Student: The target is an AcrR family DNA-binding transcriptional regulator from Actinomycetes.

Target sequence: MNELRVVQPRQARSRATMERILVAVEELLAEKPFDQITIAEISARAESAPTAIYARFSDKTALLLAVHERFKKRNLDKIFESLGERAELPPREFLAFAAGELVRVYRDNHRLLRSVLLADNATMYARVHDLGCAILSVITQRVSPPPERERDLDFAVRTALALLQQRLLFGAQAPTRFDYDDDELTERITRLLADACGPAVAGHAGARDRRHVAERTPASG

Starting minibinder: GRYKVPDYLLAAGAYAILRYGSLDDPESRALRAELIEIVSRDEIDDDDERRALELIEELNRRYAEGLGSEDADDDREFLRRILSRR

A model of the two together, with the target as the first chain:
Amino acid sequence: MNELRVVQPRQARSRATMERILVAVEELLAEKPFDQITIAEISARAESAPTAIYARFSDKTALLLAVHERFKKRNLDKIFESLGERAELPPREFLAFAAGELVRVYRDNHRLLRSVLLADNATMYARVHDLGCAILSVITQRVSPPPERERDLDFAVRTALALLQQRLLFGAQAPTRFDYDDDELTERITRLLADACGPAVAGHAGARDRRHVAERTPASG
Amino acid sequence: GRYKVPDYLLAAGAYAILRYGSLDDPESRALRAELIEIVSRDEIDDDDERRALELIEELNRRYAEGLGSEDADDDREFLRRILSRR
Repeated sequence: MNELRVVQPRQARSRATMERILVAVEELLAEKPFDQITIAEISARAESAPTAIYARFSDKTALLLAVHERFKKRNLDKIFESLGERAELPPREFLAFAAGELVRVYRDNHRLLRSVLLADNATMYARVHDLGCAILSVITQRVSPPPERERDLDFAVRTALALLQQRLLFGAQAPTRFDYDDDELTERITRLLADACGPAVAGHAGARDRRHVAERTPASG
Repeated sequence: GRYKVPDYLLAAGAYAILRYGSLDDPESRALRAELIEIVSRDEIDDDDERRALELIEELNRRYAEGLGSEDADDDREFLRRILSRR
């Protein structure tokens, strides 16, 4: 019996302490900006001594980046499971899924992403570059736009990310005349991506309607 | 012959590119850039597919040794699930 309970108590306890610290920061970020969160508040929320925090993180920025790594894993696992479930979506519906996930991730993690952007621009830039490349690869594979659309799609992906990034900076104040809620923003990003992929993807009825009444284009390879 | 990047490889590759982005040494950046290039192609062959899988494994290994050994174990399990769908 006792031999079957092979546990490494120090590793398990250390992992549990790390988990409590990171969860505490996430909970406090739901309440206020990261620059207003103190180590004392984290310590109290995590039910961990301040020395446990100092032993793991050289400063508050290192802690923030660890919370960001946790966010990455959680959201990537969710998105990639959802991606598998949607293997057979038509192109425009797939773009709507992708746009919706981007909007959701930025909305649900607004304070964390803003905090990383303000604390470490180089890290945020590297993350956005990787995200843009991955998005472009996935869309290109799933939608198969004509090769001549590659630069249009790249620019559309960049534009969508730029919109989401600016929302982190401006907070509650809209930068222009209108506010866009998540549903409208998702629809507008979907349209942007679909238009970049070409008429076959942009239209409701696909390629058959791109030429208007009575005209038909011969199939092309 | 040549074929479209399989869905399992696209998923595992995109995951690795995003997950292991914090590996900022020049060698790790080059590995990610090569992986990005392979999964971005219209078509690949068996050698390309094998190379992409090697890149994913190497990035996971570097992450385990450097930045997050505990997270890397969890990542290996998740990647095994994605890869087992091929």

Tutor: Every structure and outcome here reflects a prediction of the interface, rather than a laboratory measurement.

Student: What does Asp42Arg do, in a binder loop?

Tutor: It is predicted to bind far better. Aspartate has no steady contact, whereas the longer arginine rests against the target's Pro147, so reach may be the advantage. Binder Lys4 also gains packing against target Gln141. This variant becomes the reference, on which substitutions are made and judged.

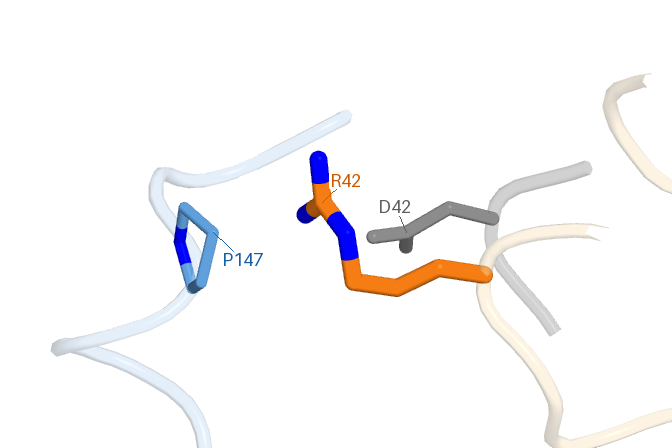
Asp42Arg beside target Pro147, with the old side chain gray, the new one orange and target residues blue. Each close-up shows one of several predicted models, with close polar atoms joined by dashes; a bond that most other predictions lack is treated as absent in the text.

Student: And Phe78Val, in the binder's fourth helix?

Tutor: Predicted binding is reduced. The ring lies against target Asp77 and Phe80, while valine, probably too small, only grazes Asp77. The pose shifts, and binder Arg81 loses its salt bridge to target Glu81.

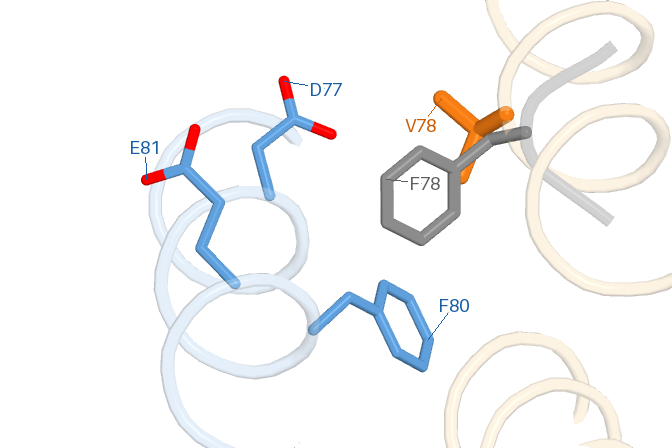
Phe78Val with target Asp77, Phe80 and Glu81.

Student: How does Tyr15Ile fare, in the first helix?

Tutor: It is predicted to bind far more weakly. Tyrosine does two jobs, packing against target Leu76 and Phe80 and hydrogen bonding to Asp77. Isoleucine merely leans on Asp77, and binder Arg19 switches its salt bridge from target Glu69 to Asp77.

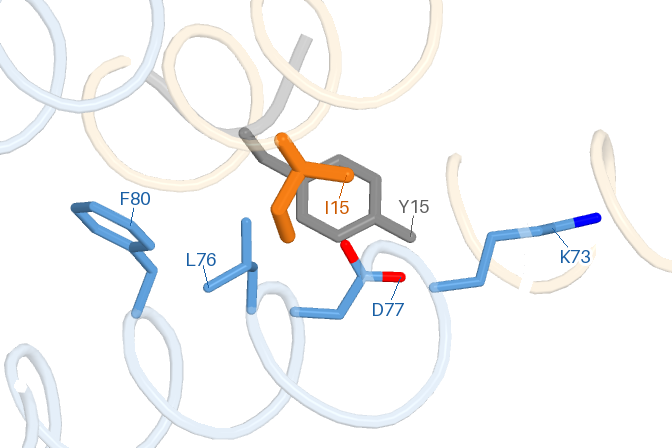
Tyr15Ile with target Lys73, Leu76, Asp77 and Phe80.

Student: What about Lys4Leu, in the binder's opening loop?

Tutor: Predicted binding is greatly reduced. Lysine lies along target Gln141 and hydrogen bonds to its backbone and to Ser144. Leucine's side chain cannot donate such bonds and finds no lasting contact.

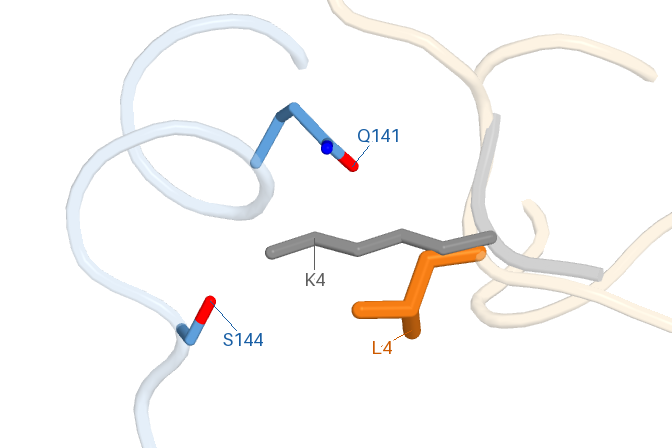
Lys4Leu near target Gln141 and Ser144.

Student: And Asp24Asn, in another loop?

Tutor: It is inferior by the score. A negative charge is removed, but neither residue steadily touches the target, so the contacts don't explain the result.

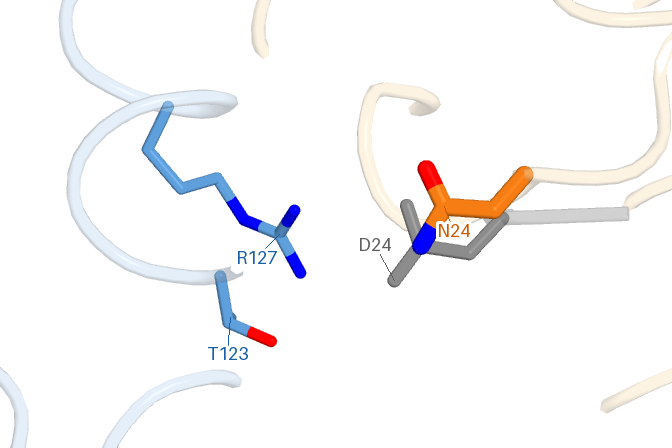
Asp24Asn with target Thr123 and Arg127.

Student: What happens with Arg42Ile?

Tutor: It is predicted to bind far worse. Packing against target Pro147 gives way to glancing contacts with Thr140, Gln141 and Pro145, and binder Tyr63 loses its hydrogen bond to target Glu69. Like aspartate, isoleucine may lack the reach, so arginine stays.

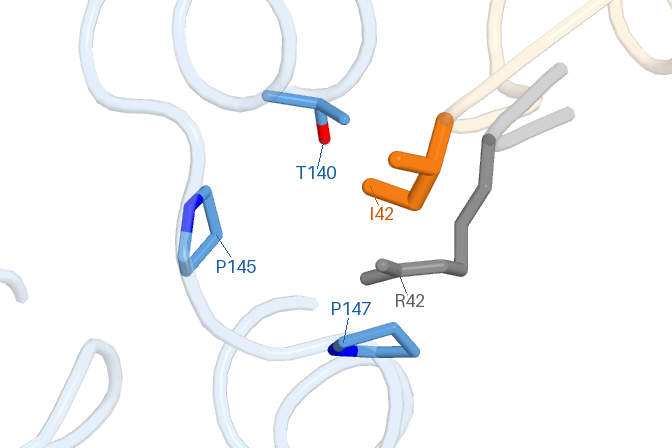
Arg42Ile with target Thr140, Pro145 and Pro147.

Student: How about Ser40Asn, in the second helix?

Tutor: It is predicted to weaken binding. Both residues hydrogen bond to target Ser137, and asparagine even adds packing there, so the contacts offer no clear reason.

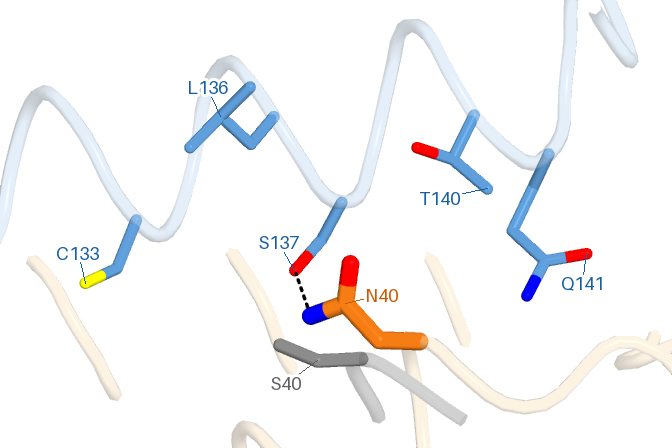
Ser40Asn with target Ser137 and its neighbours.

Student: And Tyr63His, in the third helix?

Tutor: Predicted binding is reduced. Tyrosine hydrogen bonds to target Glu69, which histidine scarcely reaches, probably because it is shorter. Binder Ser22 loses its bond to that glutamate too.

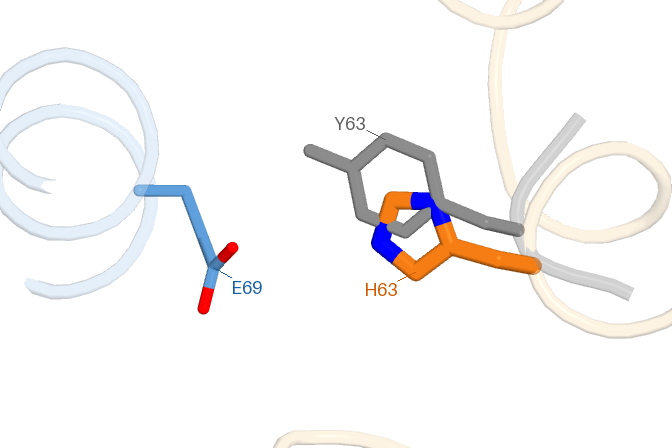
Tyr63His beside target Glu69.

Student: What does the same exchange do as Tyr15His?

Tutor: It is predicted to bind far worse. Histidine only brushes target Asp77, giving up the hydrogen bond and the packing against Leu76 and Phe80. Together with isoleucine, this suggests that the site favors a large ring with a polar tip.

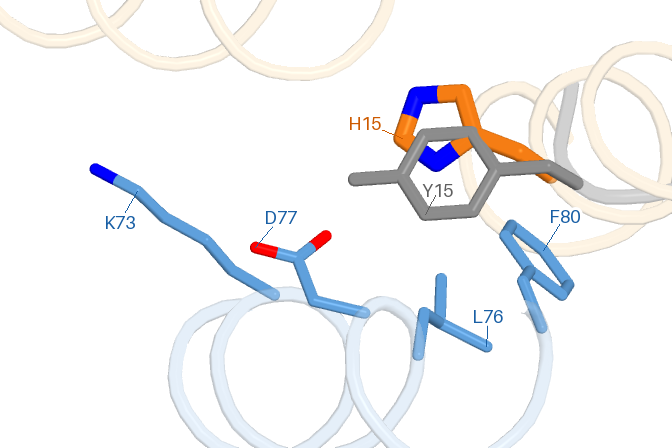
Tyr15His with target Lys73, Leu76, Asp77 and Phe80.

Student: And Lys4Thr?

Tutor: It is predicted to bind more weakly. Threonine is polar, yet keeps none of lysine's contacts with target Gln141 and Ser144. Considering leucine as well, this position seems to need both length and a hydrogen bond donor.

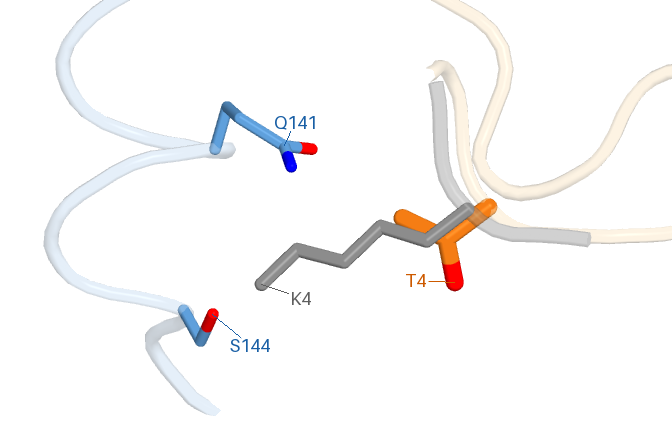
Lys4Thr near target Gln141 and Ser144.

Student: What about Leu67His, in the third helix?

Tutor: It is inferior by the score. Neither leucine nor histidine holds a contact with the target, which leaves the cause unclear.

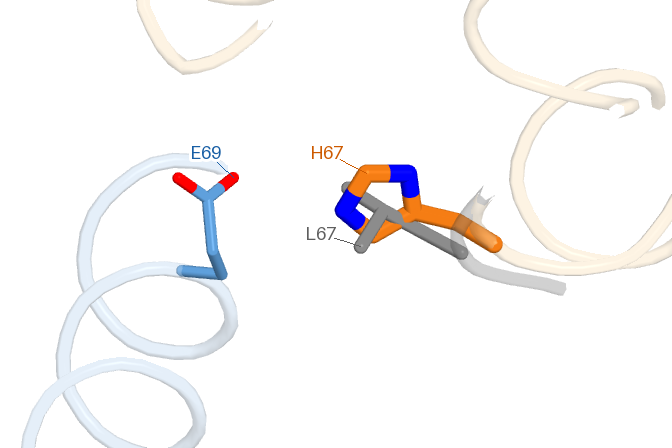
Leu67His with target Glu69.

Student: How does Ala11Leu fare, in the first helix?

Tutor: It is predicted to bind far more tightly. Alanine hardly reaches target Phe80, while leucine nestles against both Phe80 and Leu83, plausibly burying more hydrophobic surface. Binder Asp7 also gains a salt bridge to target Arg142. The reference now carries Ala11Leu and Asp42Arg.

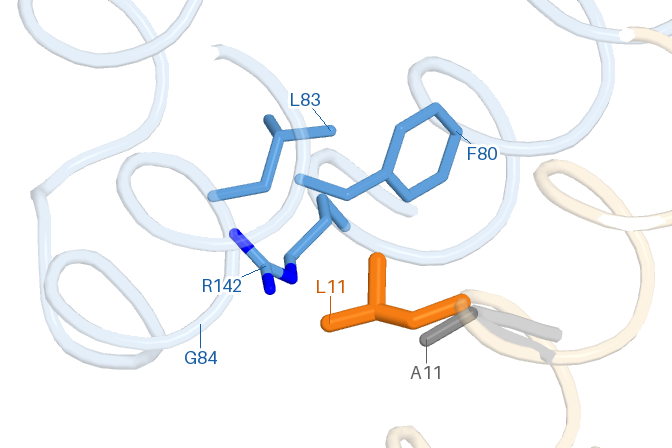
Ala11Leu with target Phe80, Leu83, Gly84 and Arg142.

Student: And next door, Leu10Met?

Tutor: Predicted binding is essentially unchanged. Both side chains touch target Val138 and Gln141, and methionine trades Ser137 for Arg142. Target Ser137 now hydrogen bonds to the backbone of binder Val39 instead of to Ser40. The exchanges seem to balance, and the reference keeps leucine.

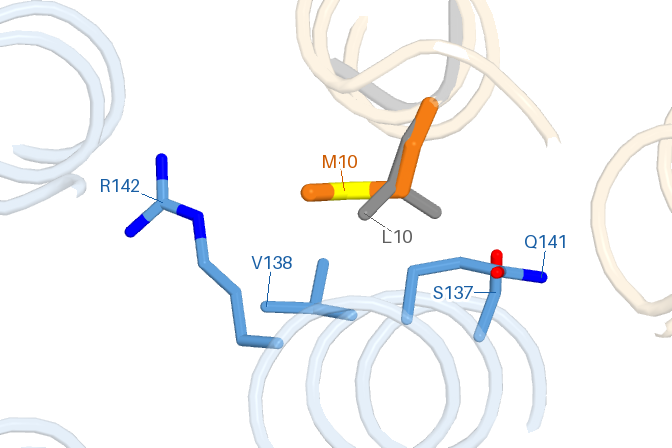
Leu10Met with target Ser137, Val138, Gln141 and Arg142.

Student: What does Arg19Glu do, further along that helix?

Tutor: It is predicted to bind far worse. Arginine forms a salt bridge with target Glu69, makes a backbone hydrogen bond to Lys72, and lies against Leu76 and the like-charged Lys73. With glutamate, the binder cannot be placed reliably, so its contacts are unknown. Repulsion from Glu69 is a plausible cause.

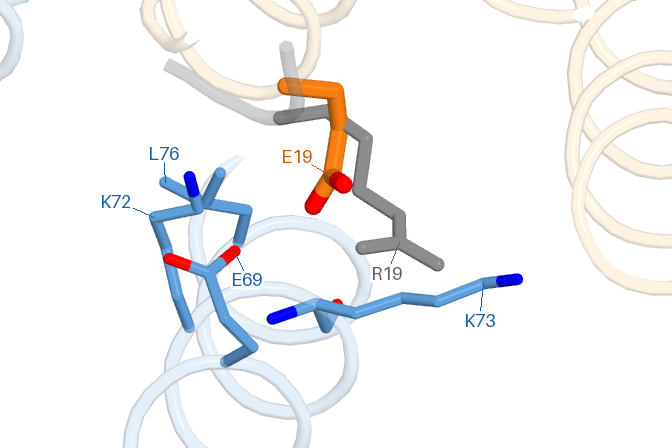
Arg19Glu with target Glu69, Lys72, Lys73 and Leu76.

Student: And Leu10His?

Tutor: It is predicted to weaken binding. Histidine still touches target Gln141 and hydrogen bonds to Ser137, but binder Ser40 loses its own bond there. Packing against target Val138 also disappears. Leucine and methionine both supply it, so that hydrophobic contact probably matters.

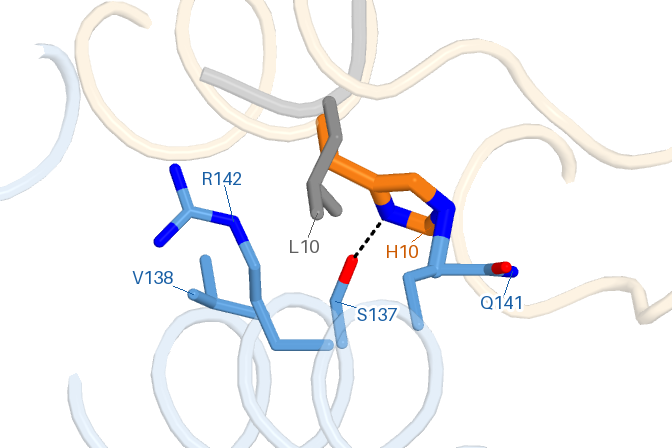
Leu10His with target Ser137, Val138, Gln141 and Arg142.

Student: What happens with Leu67Phe?

Tutor: Predicted binding is improved. Phenylalanine settles against target Glu69, perhaps because its larger ring spans a gap that leucine and histidine leave open. Elsewhere, binder Tyr15 and Ser22 gain hydrogen bonds to target Lys73 and Lys72 respectively, although binder Leu18 loses its backbone bond to Lys72. Leu67Phe joins the reference.

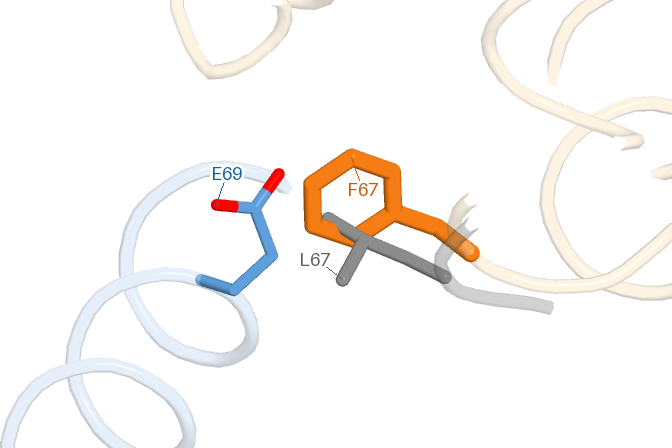
Leu67Phe with target Glu69.

Student: How about Phe78Tyr?

Tutor: It is predicted to bind worse. Tyrosine keeps the packing against target Asp77 and Phe80 and adds hydrogen bonds to the backbone of Asp77 and Glu81. However, binder Ile82 loses contact with target Phe80 and Glu81, so accommodating the hydroxyl may cost more than it returns.

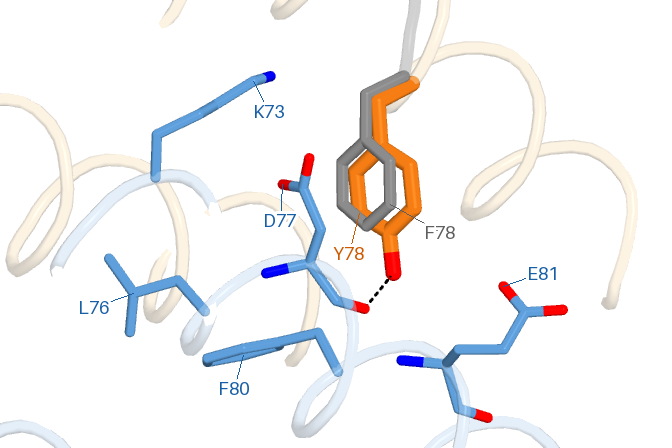
Phe78Tyr with target Asp77, Phe80, Glu81 and nearby residues.

Student: And Asp7Gln, in the first helix?

Tutor: Predicted binding is reduced. The salt bridge to target Arg142 becomes a hydrogen bond from a neutral side chain, which suggests that the charge itself contributes.

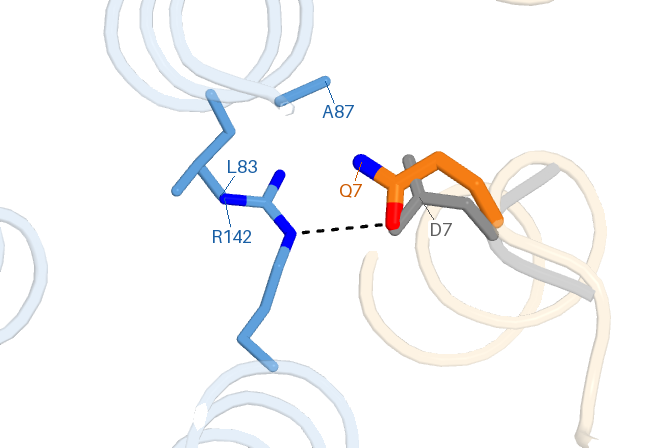
Asp7Gln with target Leu83, Ala87 and Arg142.

Student: Which design ranks highest overall?

Tutor: The one combining Ala11Leu, Asp42Arg and Leu67Phe. It is predicted to bind far better than the start, with a confidently modelled interface.

Its sequence: GRYKVPDYLLLAGAYAILRYGSLDDPESRALRAELIEIVSRREIDDDDERRALELIEELNRRYAEGFGSEDADDDREFLRRILSRR

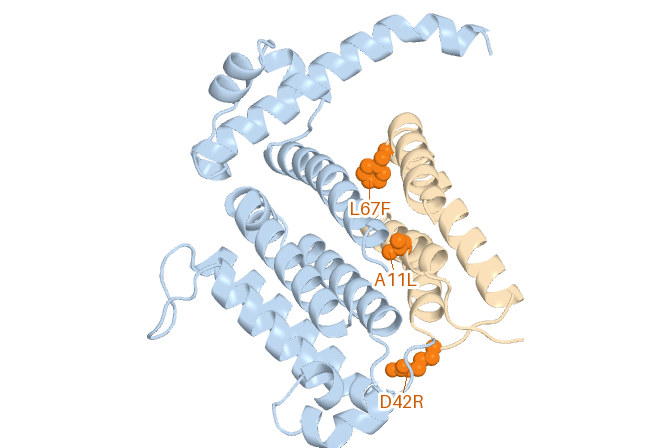
The whole complex, with the target pale blue, the binder pale orange and the side chains that differ from the start as orange spheres.

Student: So what does this target want from a binder?

Tutor: The predictions favor a hydrophobic core. Binder Leu11, Tyr15 and Phe78 gather around target Phe80, with the tyrosine also supplying hydrogen bonds, while leucine or methionine at binder position 10 covers target Val138.

Around that core, they favor matched charges and sufficient reach. Binder Asp7 pairs with target Arg142, and binder Arg19 with target Glu69, which also meets the binder's Tyr63 and Phe67. From the binder's loops, the long Lys4 and Arg42 extend to target Gln141 and Pro147.

They disfavor shrinking the interface aromatics, shortening those loop side chains, reversing the charge at binder position 19 or neutralizing it at 7. Binder Ser40 and Asp24 are preferred to asparagine, for unclear reasons. They also argue against adding a hydrogen bond at the expense of packing, as with histidine at 10 or tyrosine at 78.